Scientist: How does a nanobody grip a patch of beta strands where greasy side chains lie beside acids and bases? That is the problem posed by this ribosomal subunit interface protein from Bacteroidota.

The target sequence, possibly a single domain, is: MPETKFHIELSIKTTHDFECYGKFMLGCIRKFANSLFQKMKGNKKVDDQTILKLEFVETRNDLPVNVQVISCSLEQLAENCRTVTKEIFKFYNLEKS

The starting nanobody is: EVQLQASGGGLVQAGGSLRLSCAASRSIAGSYYMGWYRQAPGKQRELVASIISFSRKAYPDSVKGRFAISRDNAENTVYLQMNSLKPEDTAVYYCNTFLAGGGSFWGQGTQVTVSS

Computed backbone of the complex, before any changes:
């Protein structure tokens, strides 16, 4: 069976393009991954002024079959990282058990 | 609603090339993800190329180095260049996109047949 997984990538604009500098592995449960990404703070508009973006990636056998994106400020990134960490801990250590 | 039309398929000898086109009924400039898939008889549909934004491309090992995806927002078209074709590339090829709001849109496929 195809292996479906989810992650969130942090990309930062360096020279002329974005480079990935961080990744949160979310596991394989679509409902959890989708609900987590919906809690991220940011703007769905990504343009030439965007410096930070978060990409929500669905993979199948390690290939990206869907990617959604938001841009965010440094303050929003800090809040988003706190949210991701807290929700992963809660789901996989408290609710799933 | 976006309608996608895949074309450019046909019969080709092994080692040959084809260029598939996927024309959209309206602007795809806002689509962040575009993909090409194929499905051979009795097999599951598989990804053969994806493009994220305008630059990040991904391919499975079975077609890497032989297939190339590109997009042209001015023509509302996504392309798949297929080189060094093999009989195992024989399949119906589909394109898809996702728009803001998470909707997935698929076109009708185009048949590619590679003879030995």
């Amino acid at each position: 069976m195809p292996e479906t997984k989810f992650h969130i990538e942090l990309s930062i604009k360096t020279t002329h393009d974005f480079e990935c500098y961080g990744k949160f592995m979310l596991g394989c449960i679509r409902k959890f991954a989708n609900s987590l990404f919906q809690k991220m703070k940011g703007n769905k508009k990504v343009d030439d002024q965007t410096i930070l973006k978060l990409e929500f990636v669905e993979t199948r056998n390690d290939l990206p079959v869907n990617v959604q994106v938001i841009s965010c400020s440094l303050e929003q990134l800090a809040e988003n990282c706190r949210t991701v960490t807290k929700e992963i801990f809660k789901f996989y250590n408290l609710e799933k058990s | 609603e976006v309608q996608l039309q895949a074309s450019g398929g046909g019969l080709v000898q092994a080692g040959g090339s084809l260029r598939l086109s996927c024309a959209a009924s309206r602007s795809i400039a806002g689509s962040y993800y575009m993909g090409w898939y194929r499905q051979a008889p009795g097999k599951q549909r598989e990804l053969v190329a994806s493009i994220i934004s305008f630059s990040r491309k991904a391919y499975p090992d079975s077609v890497k180095g032989r297939f190339a995806i590109s997009r042209d927002n001015a023509e509302n078209t996504v392309y798949l260049q297929m080189n060094s074709l093999k009989p195992e590339d024989t399949a119906v090829y589909y394109c898809n996109t996702f728009l803001a709001g998470g909707g997935s849109f698929w076109g009708q496929g185009t048949q590619v047949t590679v003879s030995s």

Colleague: It has to cover the nonpolar surface while giving buried polar groups partners. Every structure and outcome here is a computer prediction, with nothing measured in a lab. Each candidate makes swaps in the template, the best binder so far. Numbering runs sequentially along each chain rather than by an antibody scheme.

Scientist: What does Tyr32→Phe + Ser50→Leu do?

Colleague: It is predicted to be very damaging. In CDR1, Tyr32 hydrogen-bonds to target Lys53 and Glu55 and rests against Val67 and Val69, while Ser50 in CDR2 grazes target Pro64. The candidate has no reliable docking. Losing the tyrosine hydroxyl or crowding position 50 could be responsible.

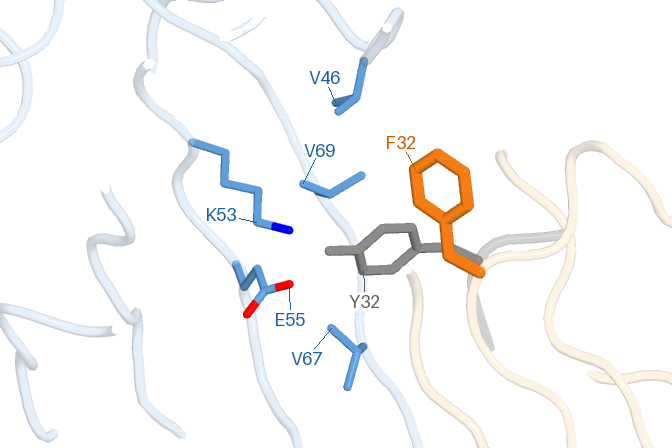
Tyr32→Phe overlaid on the template's pose near target Lys53 and Glu55, with the old side chain gray, the new one orange and target residues blue. These views use one predicted model apiece and draw its polar contacts as dashes; the discussion ignores those that don't recur across predictions.

Scientist: And Ile52→Val?

Colleague: That is predicted to be tolerated, leaving the template unchanged. In CDR2, Ile52 lies against target Pro64 and Val67. Valine keeps only the Val67 contact, which suggests that a smaller hydrophobic side chain suffices.

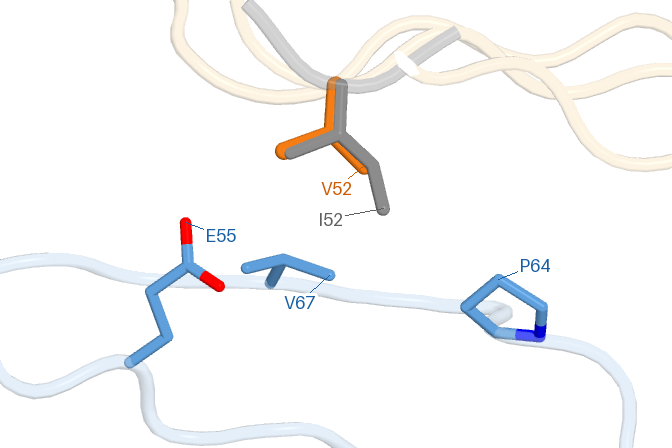
Ile52→Val beside target Glu55, Pro64 and Val67.

Scientist: What about Tyr32→His + Phe98→Leu?

Colleague: Predicted affinity is lower. Histidine may not reproduce the tyrosine's bonds to target Lys53 and Glu55, and leucine replaces a CDR3 ring that leans on target Asn66. The binder's placement is too uncertain to read new contacts.

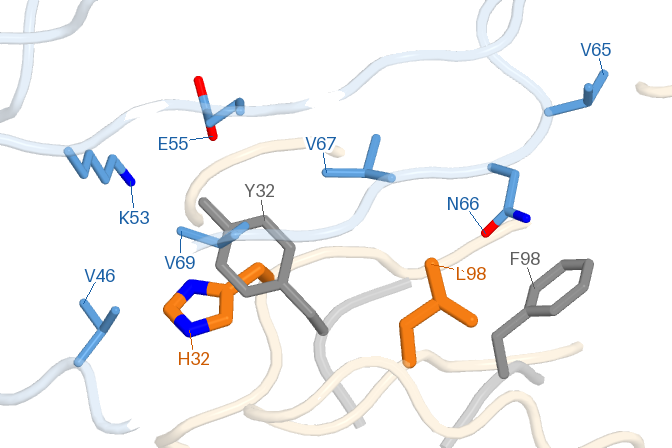
Tyr32→His + Phe98→Leu near target Lys53, Glu55 and Asn66.

Scientist: How does Tyr33→Leu + Ser55→Gly fare?

Colleague: Its predicted affinity is much lower. Tyr33 in CDR1 hydrogen-bonds to the backbone of target Pro64 and covers Pro64 through Asn66, whereas Ser55 in CDR2 has no lasting contact. No dependable pose emerges. Leucine cannot make that bond, and glycine may loosen the loop.

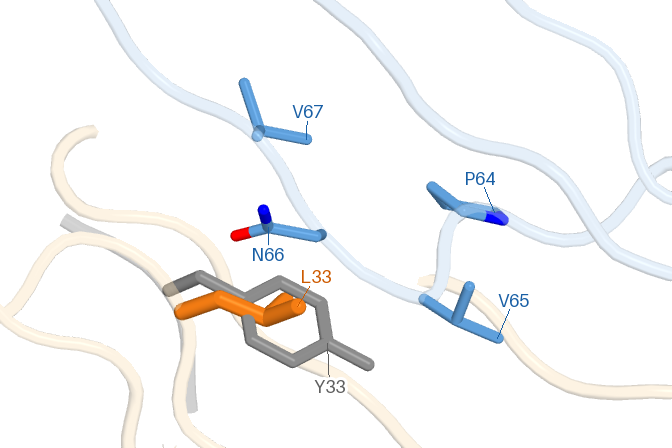
Tyr33→Leu overlaid on the template's pose, with target Pro64 through Val67.

Scientist: What happens with Ser31→Ala + Tyr32→Asn + Phe98→Gln?

Colleague: The combination is predicted to be advantageous and becomes the template. Gln98 keeps the packing against target Asn66, and adds hydrogen bonds to it and to the backbone of Val65 and Val67. An amide suits an exposed strand because it both donates and accepts.

Asn32 stays against target Val67 and Val69 but gives up the bonds to Lys53 and Glu55, which binder Ser53 takes over. Position 31 makes no steady contact either way. The new bonds plausibly help, though no single swap can be credited.

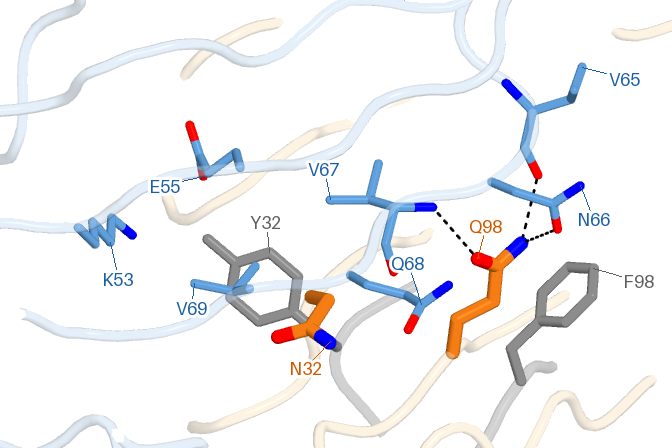
Tyr32→Asn + Phe98→Gln with target Lys53, Glu55 and Val65 through Val69.

Scientist: From there, what of Ser50→Ile + Arg56→Tyr + Ala58→Met?

Colleague: These CDR2 swaps are predicted to be severely damaging. Arg56 forms salt bridges with target Glu9 and Glu55, which neutral tyrosine cannot replace. Ser50 and Ala58 sit by target Pro64, where larger side chains may not fit. Both explanations are inferences, since the complex is not confidently modelled.

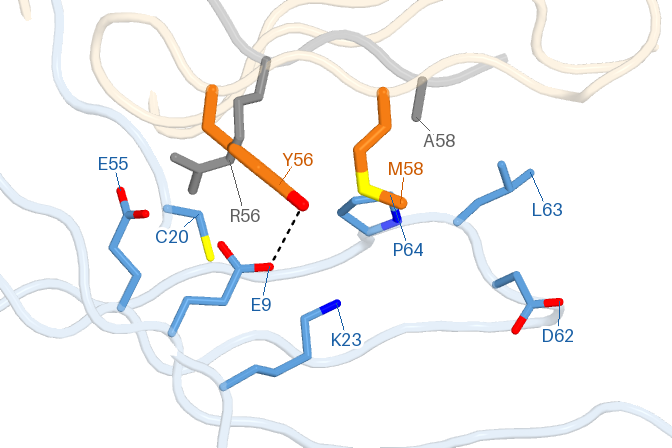
Arg56→Tyr + Ala58→Met near target Glu9, Glu55 and Pro64.

Scientist: And Arg56→Phe + Tyr59→Phe?

Colleague: Predicted affinity is far lower, with no trustworthy pose. Tyr59 only brushes target Leu63, so removing the positive charge facing target Glu9 and Glu55 seems the likelier cause.

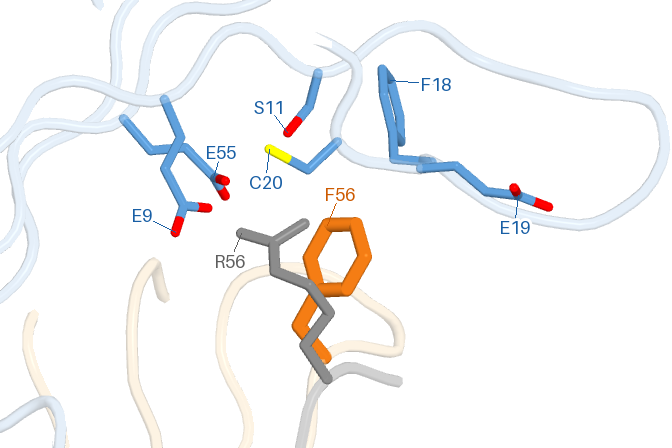
Arg56→Phe near target Glu9, Phe18 and Glu55.

Scientist: What does Tyr33→Leu + Ser55→Thr give?

Colleague: Lower predicted affinity. Leu33 still meets target Val65 and Val67 but loses both the packing and the backbone bond at Pro64. In this template Ser55 hydrogen-bonds to target Asp17, whereas threonine merely rests against it. Binder Asn32 gains a bond to the target's Val67 backbone, apparently too little to compensate.

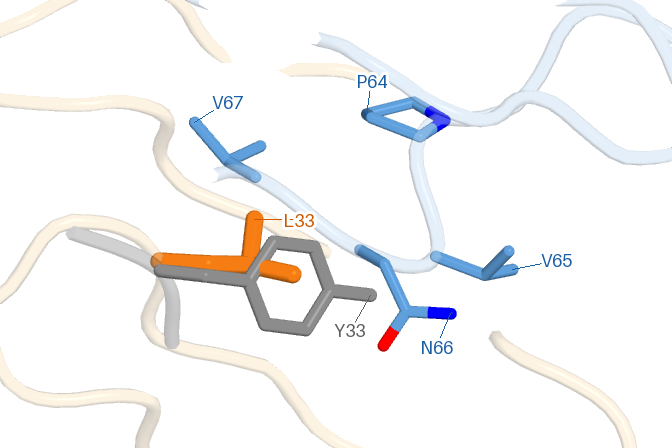
Tyr33→Leu beside target Pro64 through Val67.

Scientist: How about Tyr33→Phe + Arg56→Pro?

Colleague: The pair is predicted to be highly damaging, and the binder cannot be placed reliably. Phenylalanine lacks the hydroxyl for the target's Pro64 backbone. Proline has no charge to offer target Glu9 and Glu55, and may also distort CDR2.

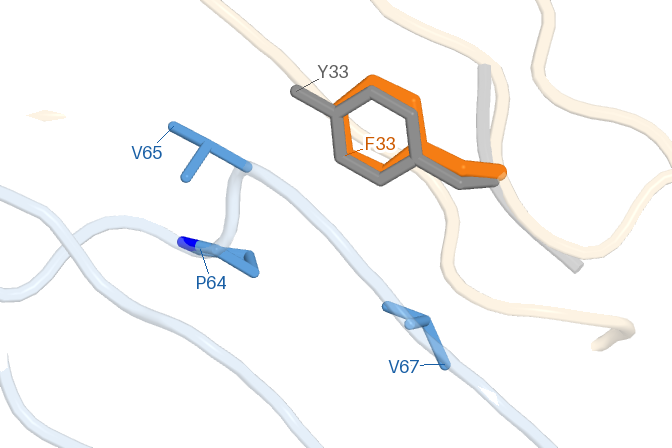
Tyr33→Phe beside target Pro64, Val65 and Val67.

Scientist: And Ser50→Leu + Ile52→Thr?

Colleague: Predicted affinity falls steeply. Ile52 here nestles among target Val57, Pro64 and Val67. Threonine would bring a hydroxyl into that greasy patch, and Leu50 might crowd target Pro64, but there is no credible pose to check.

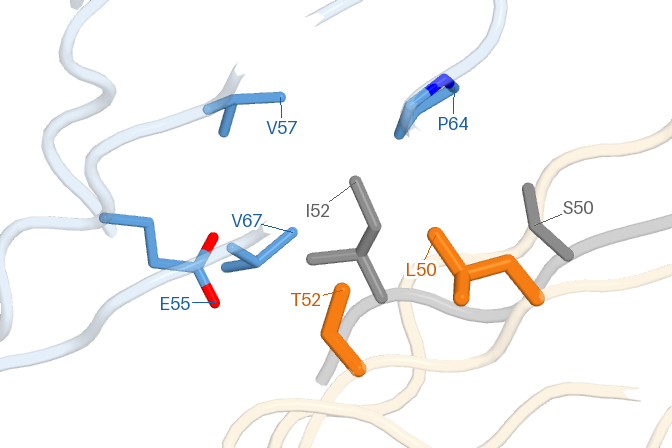
Ser50→Leu + Ile52→Thr near target Val57, Pro64 and Val67.

Scientist: What comes of Tyr33→Phe + Ser50→Phe?

Colleague: That candidate has much lower predicted affinity and an uncertain placement. Both positions adjoin target Pro64. One swap removes the hydroxyl bonded to its backbone, while the other puts a ring where serine makes only glancing contact. Either could be at fault.

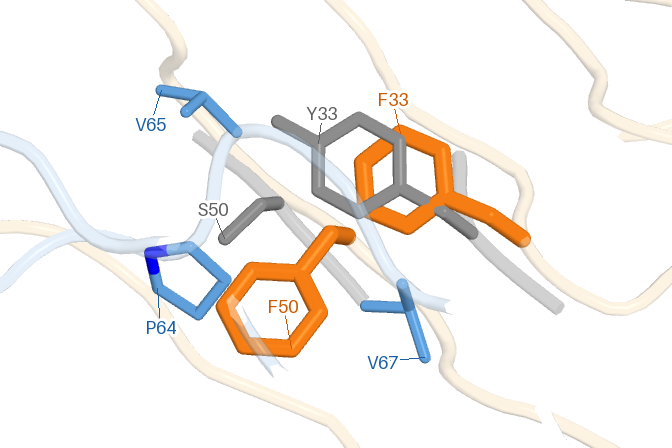
Tyr33→Phe + Ser50→Phe with target Pro64, Val65 and Val67.

Scientist: What about Phe54→Ser?

Colleague: Predicted affinity is higher, and the swap joins the template. The CDR2 phenylalanine hardly reaches target Asp17, whereas serine bonds to target Glu55 through both backbone and side chain. Binder Ser53 now uses its backbone instead of its side chain for that glutamate, and Arg56 loses its bridge there while keeping the one to target Glu9. The gain probably comes from trading a nearly idle ring for donors around the carboxylate.

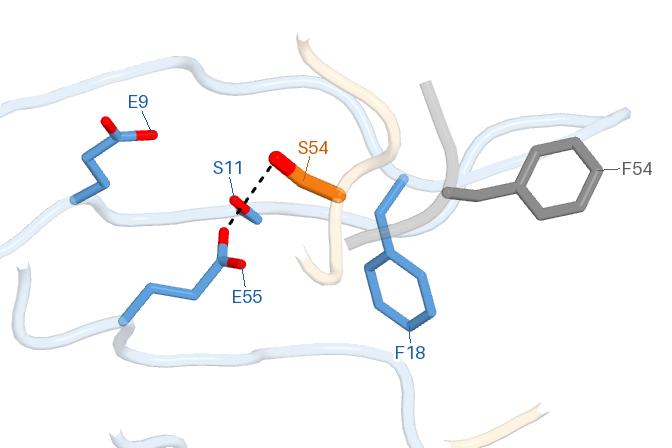
Phe54→Ser near target Glu9, Phe18 and Glu55, with the old binder overlaid on the new pose.

Scientist: How does Ile52→Thr + Ser55→Arg + Gln98→Val turn out?

Colleague: It is predicted to be strongly damaging. The swaps put at risk the hydrophobic contact with target Pro64 and Val67, the serine's bond to target Asp17, and the amide's bonds along target Val65 through Val67. Their effects cannot be separated, and no convincing pose remains.

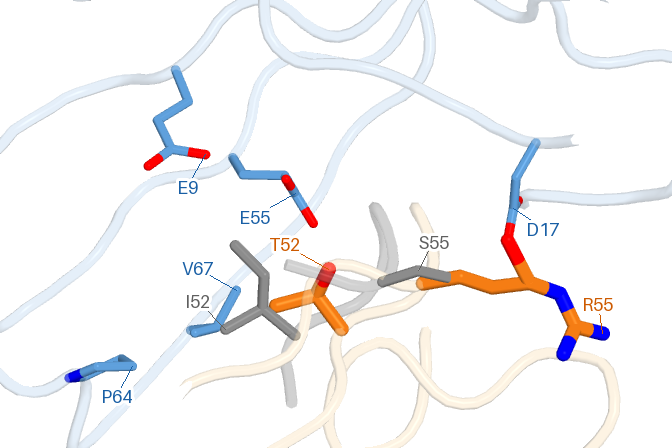
Ile52→Thr + Ser55→Arg near target Asp17, Pro64 and Val67.

Scientist: And Ile52→Ser?

Colleague: Predicted affinity is far lower from this swap alone, and the docking becomes unreliable. Serine is probably too small and polar to cover target Pro64 and Val67. Given that valine is tolerated in the starting design, the position appears to need nonpolar bulk.

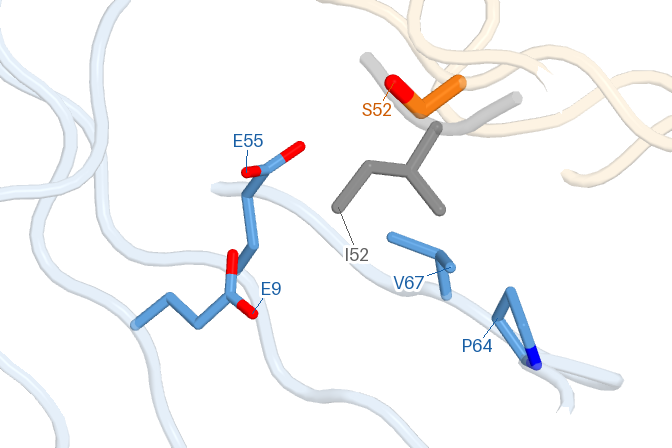
Ile52→Ser beside target Glu55, Pro64 and Val67.

Scientist: What does Arg56→Lys + Tyr59→Arg do?

Colleague: It is predicted to be damaging. Lysine keeps the salt bridge to target Glu9 and, like arginine, sits near the positive target Lys23. Position 59 still just skims target Leu63. Elsewhere, binder Ser53 loses its backbone bond to target Glu55, while Gln98 gains packing against target Asn66. These small shifts do not clearly explain the result.

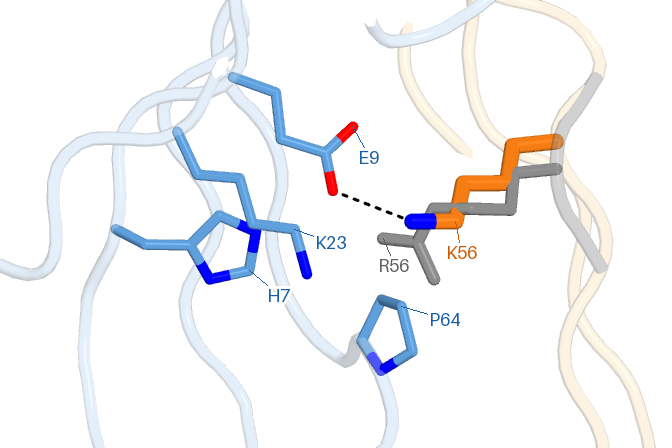
Arg56→Lys near target His7, Glu9 and Lys23.

Scientist: And Ser50→Ala + Ala100→Pro?

Colleague: Together they are predicted to be advantageous, and both are kept. Ala50 grazes target Pro64 just as serine does. In CDR3, Pro100 lightly touches target Lys44, where alanine has no steady contact. The contacts explain little, although proline might stiffen the loop.

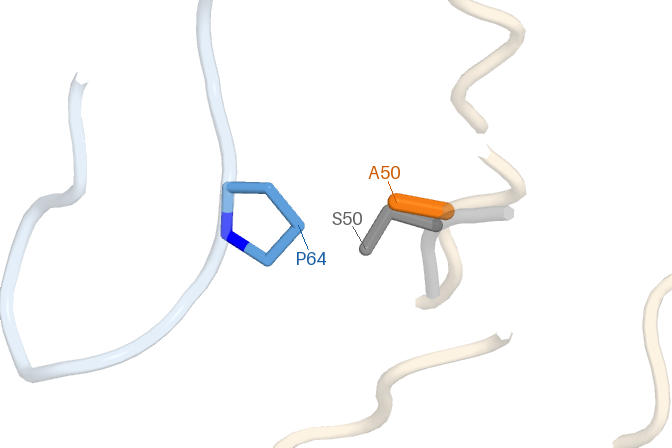
Ser50→Ala beside target Pro64.

Scientist: Which design comes out best overall?

Colleague: That one, with far higher predicted affinity than the start and a confidently modelled interface. It carries Ser31→Ala + Tyr32→Asn + Ser50→Ala + Phe54→Ser + Phe98→Gln + Ala100→Pro.

Its sequence is: EVQLQASGGGLVQAGGSLRLSCAASRSIAGANYMGWYRQAPGKQRELVAAIISSSRKAYPDSVKGRFAISRDNAENTVYLQMNSLKPEDTAVYYCNTQLPGGGSFWGQGTQVTVSS

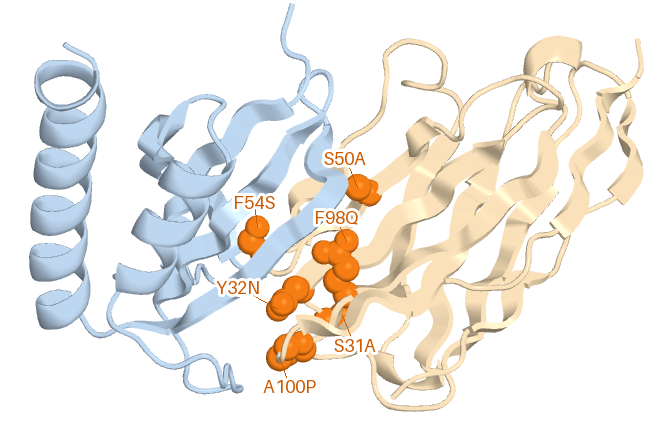
The whole final complex, with the target pale blue, the binder pale orange and side chains that differ from the start as orange spheres.

Scientist: So what does this target want from a binder?

Colleague: Along the target strand from Leu63 to Val69, the predictions favor nonpolar cover combined with hydrogen bonds to the backbone. Binder Tyr33 offers both a ring and a hydroxyl, Asn32 and Gln98 supply amides, and position 52 wants a hydrophobe such as isoleucine. Binder Leu47, Ala58 and Pro60 complete the packing.

On the charged side, they favor small hydrogen-bonding residues: the binder's serines at 53, 54 and 55 together engage target Lys53, Glu55 and Asp17. Binder Arg56 pairs with target Glu9.

The clearest thing to avoid is a small polar residue at binder position 52. The predictions also disfavor bulk at 50, replacing Tyr33 and replacing Arg56, although those warnings rest on candidates with several swaps at once.